Interviewer: How does a binder cover a surface where aromatic rings lie among acidic and basic side chains? That is the problem at this site on a bacterial GrpB family protein.

The target is: MLREDQKKWIDHLSDDSKIKIVPFDPSSQEKFEKVKVLIQSKLGNELQIEHRGATSLGISGQDEIDIYIPVPPDEFNKYIKPLTELFGAPRSHYALERARFVTSEAGKHIDVFLINKESVGWIEGLKFENYLKEHLQALEEYRKLKELGDGLSTREYYRRKIEFINDILEKV

The starting minibinder is: QSSSSSSTEPTDAELDQAEEKFYQEAKAALRKKLKKKKKKNPSSSDDDDDDEEELEREVSSAASATIFLAYL

This is the structural model for those sequences.
């Protein structure tokens, strides 16, 4: 089931644009590691830097690698400037909650998320992905959802995706 | 947008647009609520800059429960 706030966001997505799904890229971990080393060289080695999303699960997806940097909210702002120096201005910035940066590595699109480690989105995202890692049947269902997403409208794909995430989060 | 950012799929730009629309709608709704509170208690007028900052923090918190999960 979708919550009302989720429906409102989905209503802004297009019925006309199409989702493209590509097979899992086995070089994803190597590309992640290169970007991780770059981040560490600028921000220090103590930072928690995580490979997340479809490529961290070994499944097909939207041809991107997701990197997350969960930090305490009182440290969030201090990382904005050095990440901006590395990757340019963030594509989105939610005060003290999440900033999304974009870069590329060997032609692959990379999302780098600075995120409040206490945020609902981080905590539930972690619960969701950990559940999939521990329950291979659920991971197989997610893999099938992503593969069936190829050619769907953006709105329909994200509707199905968020419903699946909600269903999993009810079990954790 | 640079030529390198044009390699981003149309859905990435569409997601950015949808996020912005959701953000502005949530902000408008919370601003209405804040206006209603000030009408009820007009002697508590603080600086508008403080109200705007608090509004942005509240919208960001709401986005955490909605938008961030879409990127999983």
């Amino acid at each position: 089931m979708l919550r009302e706030d989720q429906k409102k966001w989905i209503d802004h997505l297009s019925d006309d644009s199409k989702i493209k799904i590509v097979p899992f890229d086995p070089s994803s971990q190597e590309k992640f590691e290169k970007v991780k080393v770059l981040i560490q060289s600028k921000l220090g080695n103590e930072l928690q830097i995580e490979h997340r999303g479809a490529t961290s699960l070994g499944i097909s997806g939207q041809d991107e690698i997701d990197i997350y940097i969960p930090v305490p909210p009182d440290e969030f702002n201090k990382y904005i400037k050095p990440l901006t120096e590395l990757f340019g201005a963030p594509r989105s910035h939610y005060a003290l909650e999440r900033a999304r940066f974009v870069t590329s590595e060997a032609g692959k699109h990379i999302d780098v998320f600075l995120i409040n480690k206490e945020s609902v989105g981080w905590i539930e995202g972690l619960k969701f992905e950990n559940y999939l890692k521990e329950h291979l049947q659920a991971l197989e269902e997610y893999r099938k959802l992503k593969e069936l997403g190829d050619g769907l409208s953006t709105r329909e794909y994200y509707r199905r995706k968020i419903e699946f995430i909600n269903d999993i989060l009810e079990k954790v | 947008q640079s030529s390198s950012s044009s390699s981003t799929e149309p859905t990435d730009a569409e997601l950015d647009q949808a996020e912005e629309k959701f953000y502005q709608e949530a902000k408008a709704a919370l601003r209405k609520k804040l206006k209603k509170k000030k009408k009820k208690n007009p002697s508590s007028s603080d600086d508008d800059d403080d109200d705007e900052e608090e509004l942005e923090r509240e919208v960001s918190s709401a986005a955490s429960a909605t938008i961030f999960l879409a990127y999983l």

Designer: Every structure and binding effect here is predicted by computation, not measured. The mutated residues are the binder's, and the partners they touch are the target's.

Interviewer: What do D12R, S61A, F68Q and L69A do together?

Designer: Asp12 pairs with Arg91 and Arg100, Phe68 lies against Tyr94, Arg98 and Ile115, and Ser61 and Leu69 only graze the target. Predicted affinity rises, making this the working design. Arg12 pairs with Glu64, and Gln68 hydrogen-bonds to Tyr68 and Arg98. Those polar partners may favor an amide, though no mutation can take sole credit.

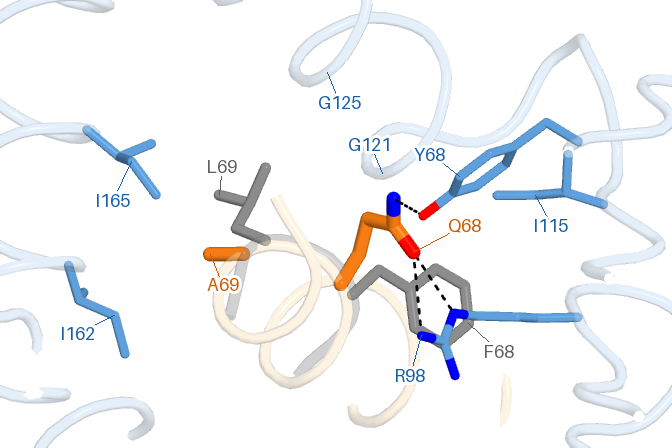
F68Q and L69A near target Tyr68, Arg98 and Ile165, with old side chains gray, new ones orange and target residues blue. The close-ups each come from a single predicted structure, whose polar contacts are dashed; the description keeps to bonds found in a majority of the models.

Interviewer: And E14V, E19Y, F22N and S64Y?

Designer: Glu14 hydrogen-bonds to Ser14 and Ser17, Glu19 pairs with Arg98 and Arg100, Phe22 covers Trp9, and Ser64 meets Tyr94. Predicted affinity falls sharply. Both tyrosines find packing, but Val14 loses the hydrogen bonds and Asn22 scarcely reaches Trp9, possibly the costlier changes.

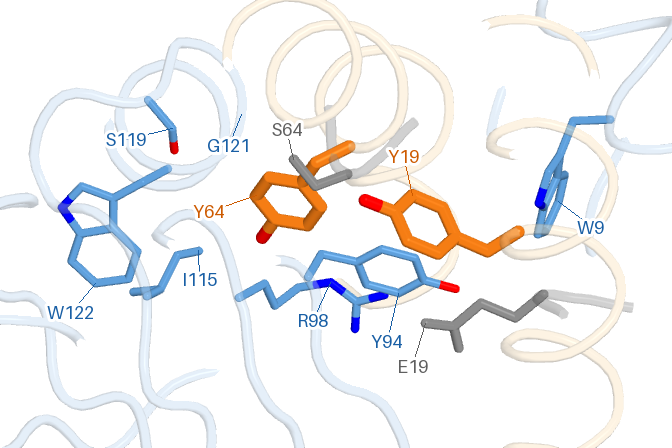
E19Y and S64Y near target Tyr94, Arg98 and Ile115.

Interviewer: What about E19S alone?

Designer: Besides its salt bridges, Glu19 hydrogen-bonds to Ser92 and Tyr94. Predicted affinity rises, and this mutant becomes the working design. Ser19 hydrogen-bonds to Trp9, so a small polar group may fit here better than a long charged one.

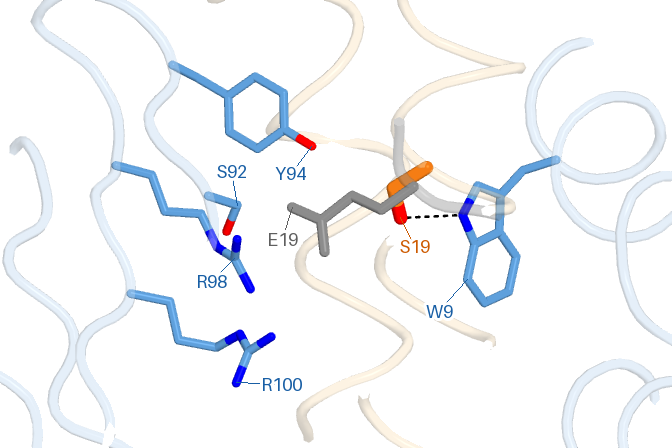
E19S among target Trp9, Tyr94, Arg98 and Arg100.

Interviewer: How do F22I, Y23W, E25D and A65V fare?

Designer: The original residues touch Trp9, Tyr94, His12 and Val120, respectively. There is a large fall in predicted affinity. Ile22 and Trp23 retain those partners, but the shorter Asp25 loses His12 and Val65 leaves Val120. Any of the four could contribute.

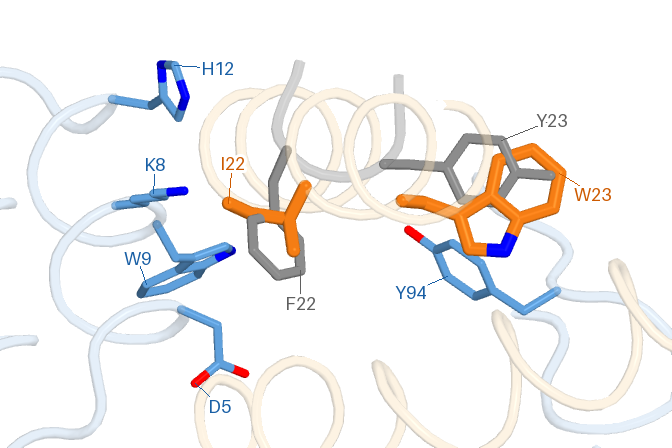
F22I and Y23W beside target Trp9, His12 and Tyr94.

Interviewer: And A70I?

Designer: Ala70 nestles against Trp9 and Tyr158, its backbone hydrogen-bonded to Lys161. Predicted affinity falls. Ile70 keeps those contacts, so they offer no explanation; its branched bulk may be awkward here.

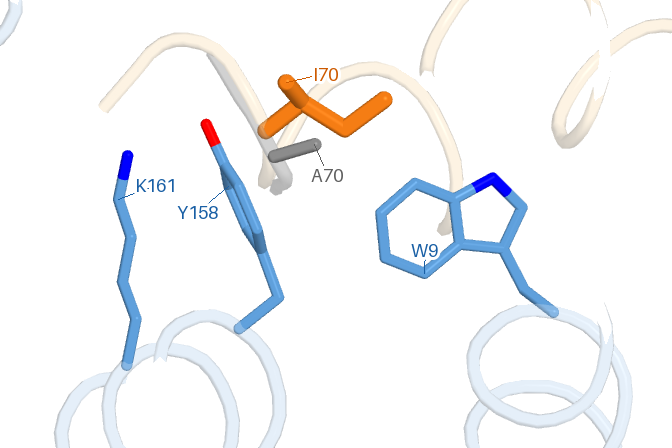
A70I beside target Trp9, Tyr158 and Lys161.

Interviewer: What does F22L do?

Designer: Phe22 rests on Asp5, Lys8 and Trp9. With leucine, predicted affinity falls. Leu22 keeps Asp5 and Trp9 but loses Lys8, suggesting that a broad ring covers this patch better.

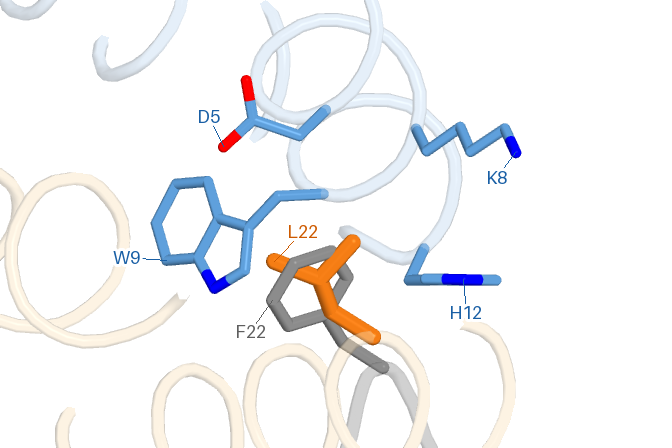
F22L against target Asp5, Lys8 and Trp9.

Interviewer: And R12Q?

Designer: Arg12 now forms salt bridges with Glu64, Asp66 and Asp111, close to the like-charged Arg100. Predicted affinity holds about level. Gln12 hydrogen-bonds to Glu64 and Arg100, perhaps compensating for the lost bridges.

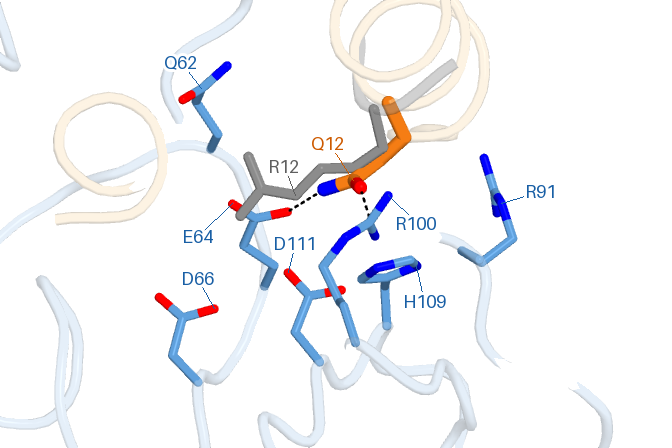
R12Q among target Glu64, Asp66, Arg100 and Asp111.

Interviewer: What if R12E reverses the charge?

Designer: That also removes the arginine's bridges to those acids. Again, predicted affinity hardly moves. Glu12 pairs with Arg91 and Arg100, so this mixed patch apparently accommodates either charge. The working design keeps Arg12.

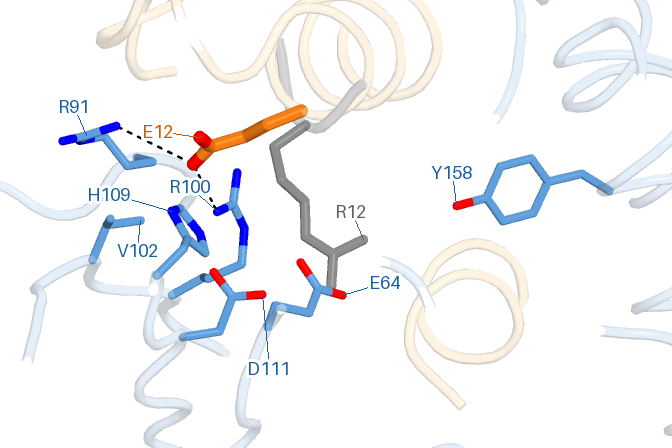
R12E near target Arg91, Arg100 and Asp111.

Interviewer: And E14V by itself?

Designer: Glu14 hydrogen-bonds to Ser17 and the Ser14 backbone, and touches Thr154. Predicted affinity is essentially unchanged. Val14 retains only Thr154, implying that those bonds add little.

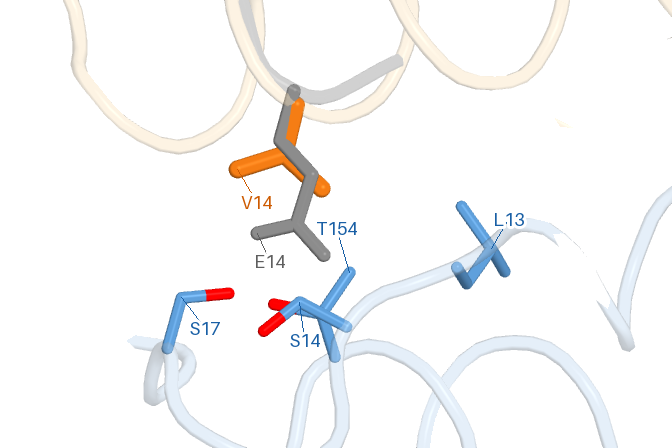
E14V beside target Ser14, Ser17 and Thr154.

Interviewer: What about T8I, A18K, E25A and I67Y?

Designer: Thr8 hydrogen-bonds to the Gln62 and Asp63 backbones, Ala18 and Glu25 meet His12, and Ile67 touches Tyr94. Predicted affinity falls steeply. Ile8 packs without hydrogen bonds and Ala25 loses contact, while Lys18 bonds to the His12 backbone and Tyr67 reaches Trp9. Lost bonds or added bulk could be responsible.

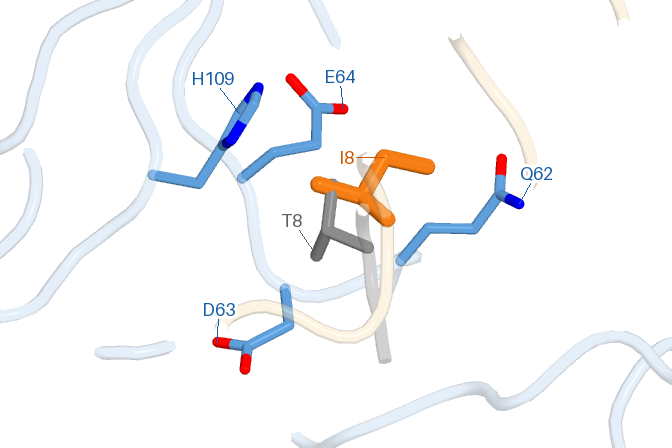
T8I near target Gln62, Asp63 and His109.

Interviewer: And S7D?

Designer: Ser7 merely brushes Lys20. Predicted affinity stays about the same. Asp7 hydrogen-bonds to Arg91 through its own backbone, while binder Thr8 loses its bonds, possibly an even trade.

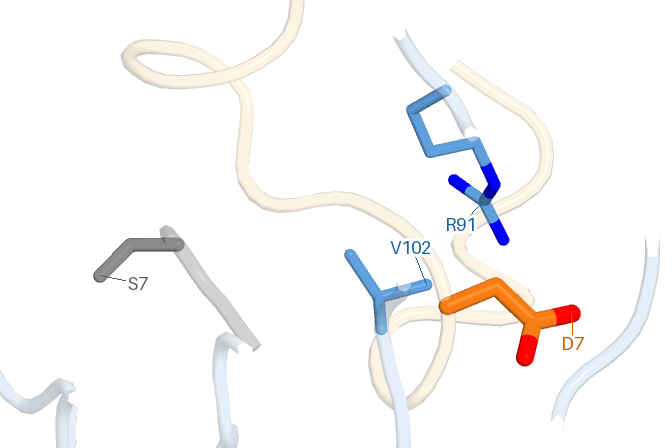
S7D near target Arg91 and Val102, with the old binder overlaid on the new pose.

Interviewer: How about E9D, L15F, F22Y and A65L?

Designer: Glu9 pairs with Arg91, Leu15 touches Trp9 and Tyr158, Phe22 spans Asp5, Lys8 and Trp9, and Ala65 meets Val120. This mutant's predicted affinity falls. Asp9 loses the bridge and Tyr22 trades Asp5 for His12, while Phe15 and Leu65 keep their partners. Larger rings may disturb the fit around Trp9.

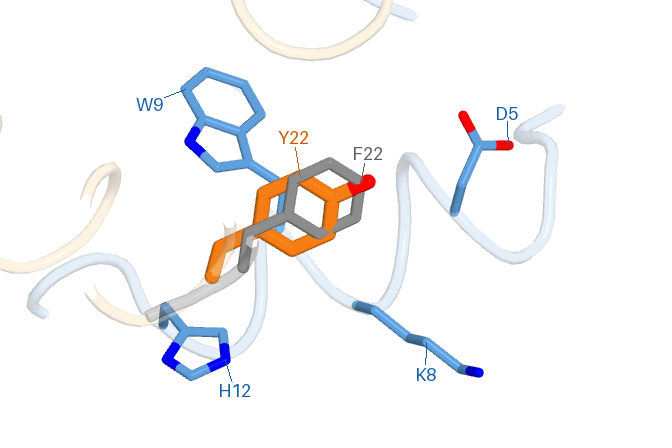
F22Y beside target Asp5, Lys8, Trp9 and His12.

Interviewer: And R12K, E14M, L15F and S19A?

Designer: Arg12 engages the acidic cluster, Glu14 the serines, and Leu15 and Ser19 Trp9. Predicted affinity falls a long way. Lys12 pairs only with Glu64, Met14 and Ala19 lose the hydrogen bonds, and Phe15 keeps its packing. Changes around Trp9 may matter most, since positions 12 and 14 tolerate other mutations.

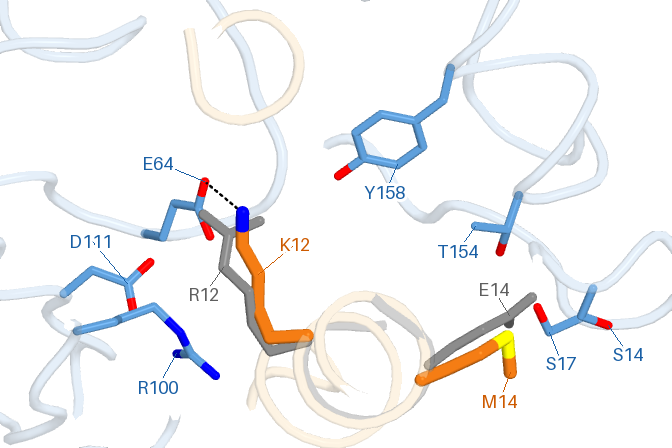
R12K and E14M near target Ser14, Ser17, Glu64 and Asp111.

Interviewer: What happens with S60L?

Designer: Ser60 touches Tyr94 and hydrogen-bonds to the Ala95 backbone. Little changes in predicted affinity. Leu60 has no lasting contact, so the serine's interactions seem dispensable.

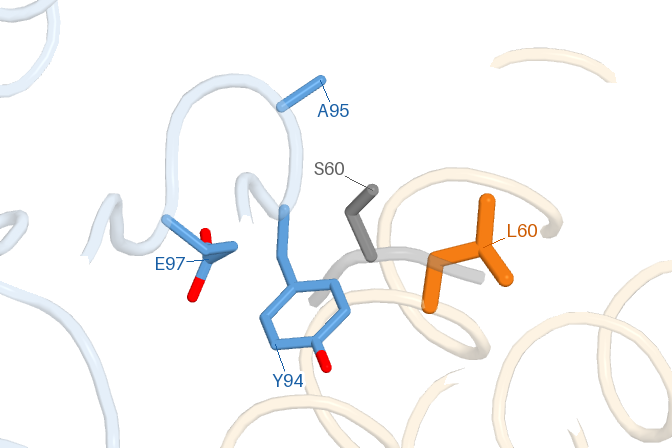
S60L near target Tyr94, Ala95 and Glu97.

Interviewer: And D16G, A18L, S19H and F22D?

Designer: Asp16 pairs with Arg100, Ala18 meets His12 and Leu13, and Ser19 and Phe22 engage Trp9. Predicted affinity falls heavily. His19 contacts Trp9 and Tyr94, but the other three largely disengage. Lost packing probably hurts, and glycine may loosen the helix.

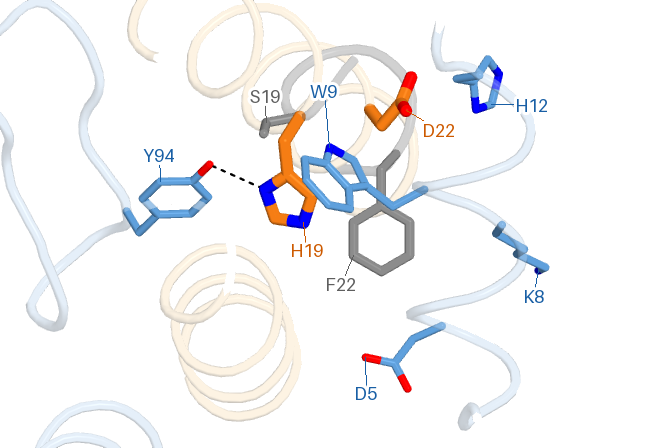
F22D and S19H near target Trp9, His12 and Tyr94.

Interviewer: What about Y71H?

Designer: Tyr71 lies against Arg98, Arg100 and Phe113. Here predicted affinity falls. His71 keeps Phe113 and hydrogen-bonds to Arg98, which apparently cannot replace a larger ring lying against both arginines.

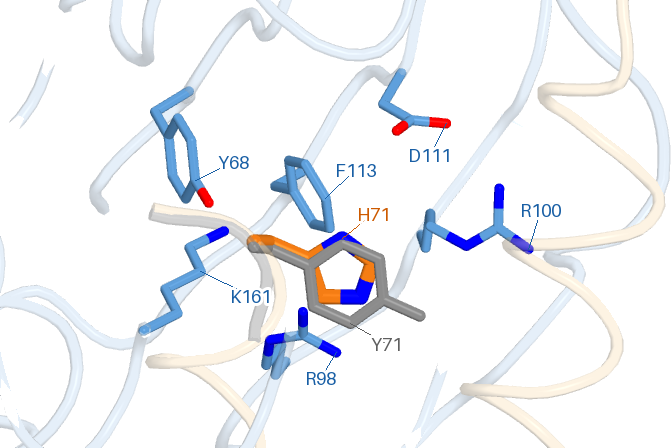
Y71H among target Arg98, Arg100 and Phe113.

Interviewer: And E9A?

Designer: Glu9 makes a salt bridge with Arg91. Predicted affinity remains much the same. Ala9 has no stable partner, suggesting that the bridge contributes little.

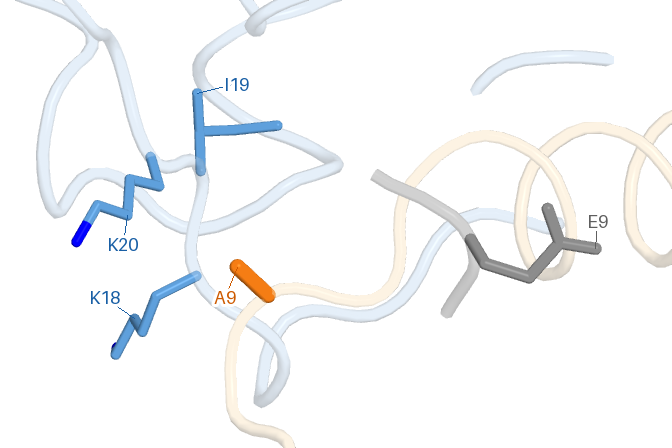
E9A with target Lys18, Ile19 and Lys20, the old binder overlaid on the new pose.

Interviewer: What do E14L, L15F, A18I and A70L do?

Designer: Glu14 bonds to the serines, Ala18 meets His12 and Leu13, and Leu15 and Ala70 share Trp9 and Tyr158. The fall in predicted affinity is large. Leu14 touches Leu13, Phe15 trades Trp9 for Leu13, Ile18 reaches Trp9, and Leu70 adds Ile162. Binder Ser19 loses its bond to Trp9, hinting at crowding.

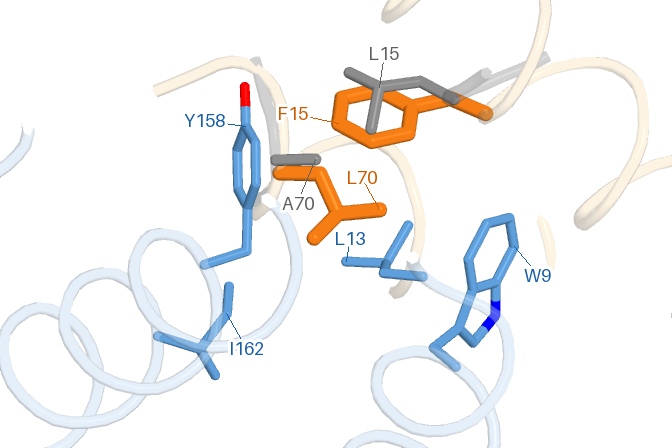
A70L and L15F among target Trp9, Leu13, Tyr158 and Ile162.

Interviewer: Which design comes out best?

Designer: The one carrying D12R, E19S, S61A, F68Q and L69A, with predicted affinity far above the start: QSSSSSSTEPTRAELDQASEKFYQEAKAALRKKLKKKKKKNPSSSDDDDDDEEELEREVSAAASATIQAAYL

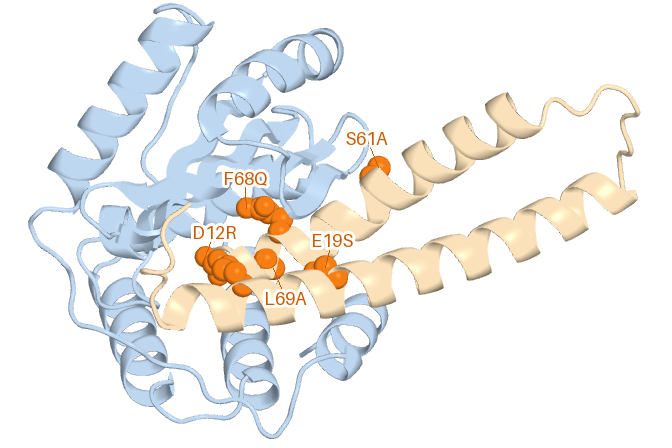
The final complex, with the target pale blue, the binder pale orange and the mutated side chains as orange spheres.

Interviewer: So what does this target want from a binder?

Designer: The predictions favor a close fit around target Trp9 and Tyr158: on the binder, phenylalanine at 22, a small polar serine at 19 and alanine at 70. They also favor tyrosine at 71 against target Arg98 and Arg100. Binder Leu15, Ala18 and the hydrogen-bonding Gln68 look worth keeping, though that evidence comes only from combined mutations.

Binder positions 7, 9, 12, 14 and 60 tolerate the single mutations tried, with 12 accepting either charge. The changes to avoid are shrinking or removing the rings at 22 and 71 and adding bulk around target Trp9. Fit around these rings appears to matter more for predicted affinity than extra salt bridges do.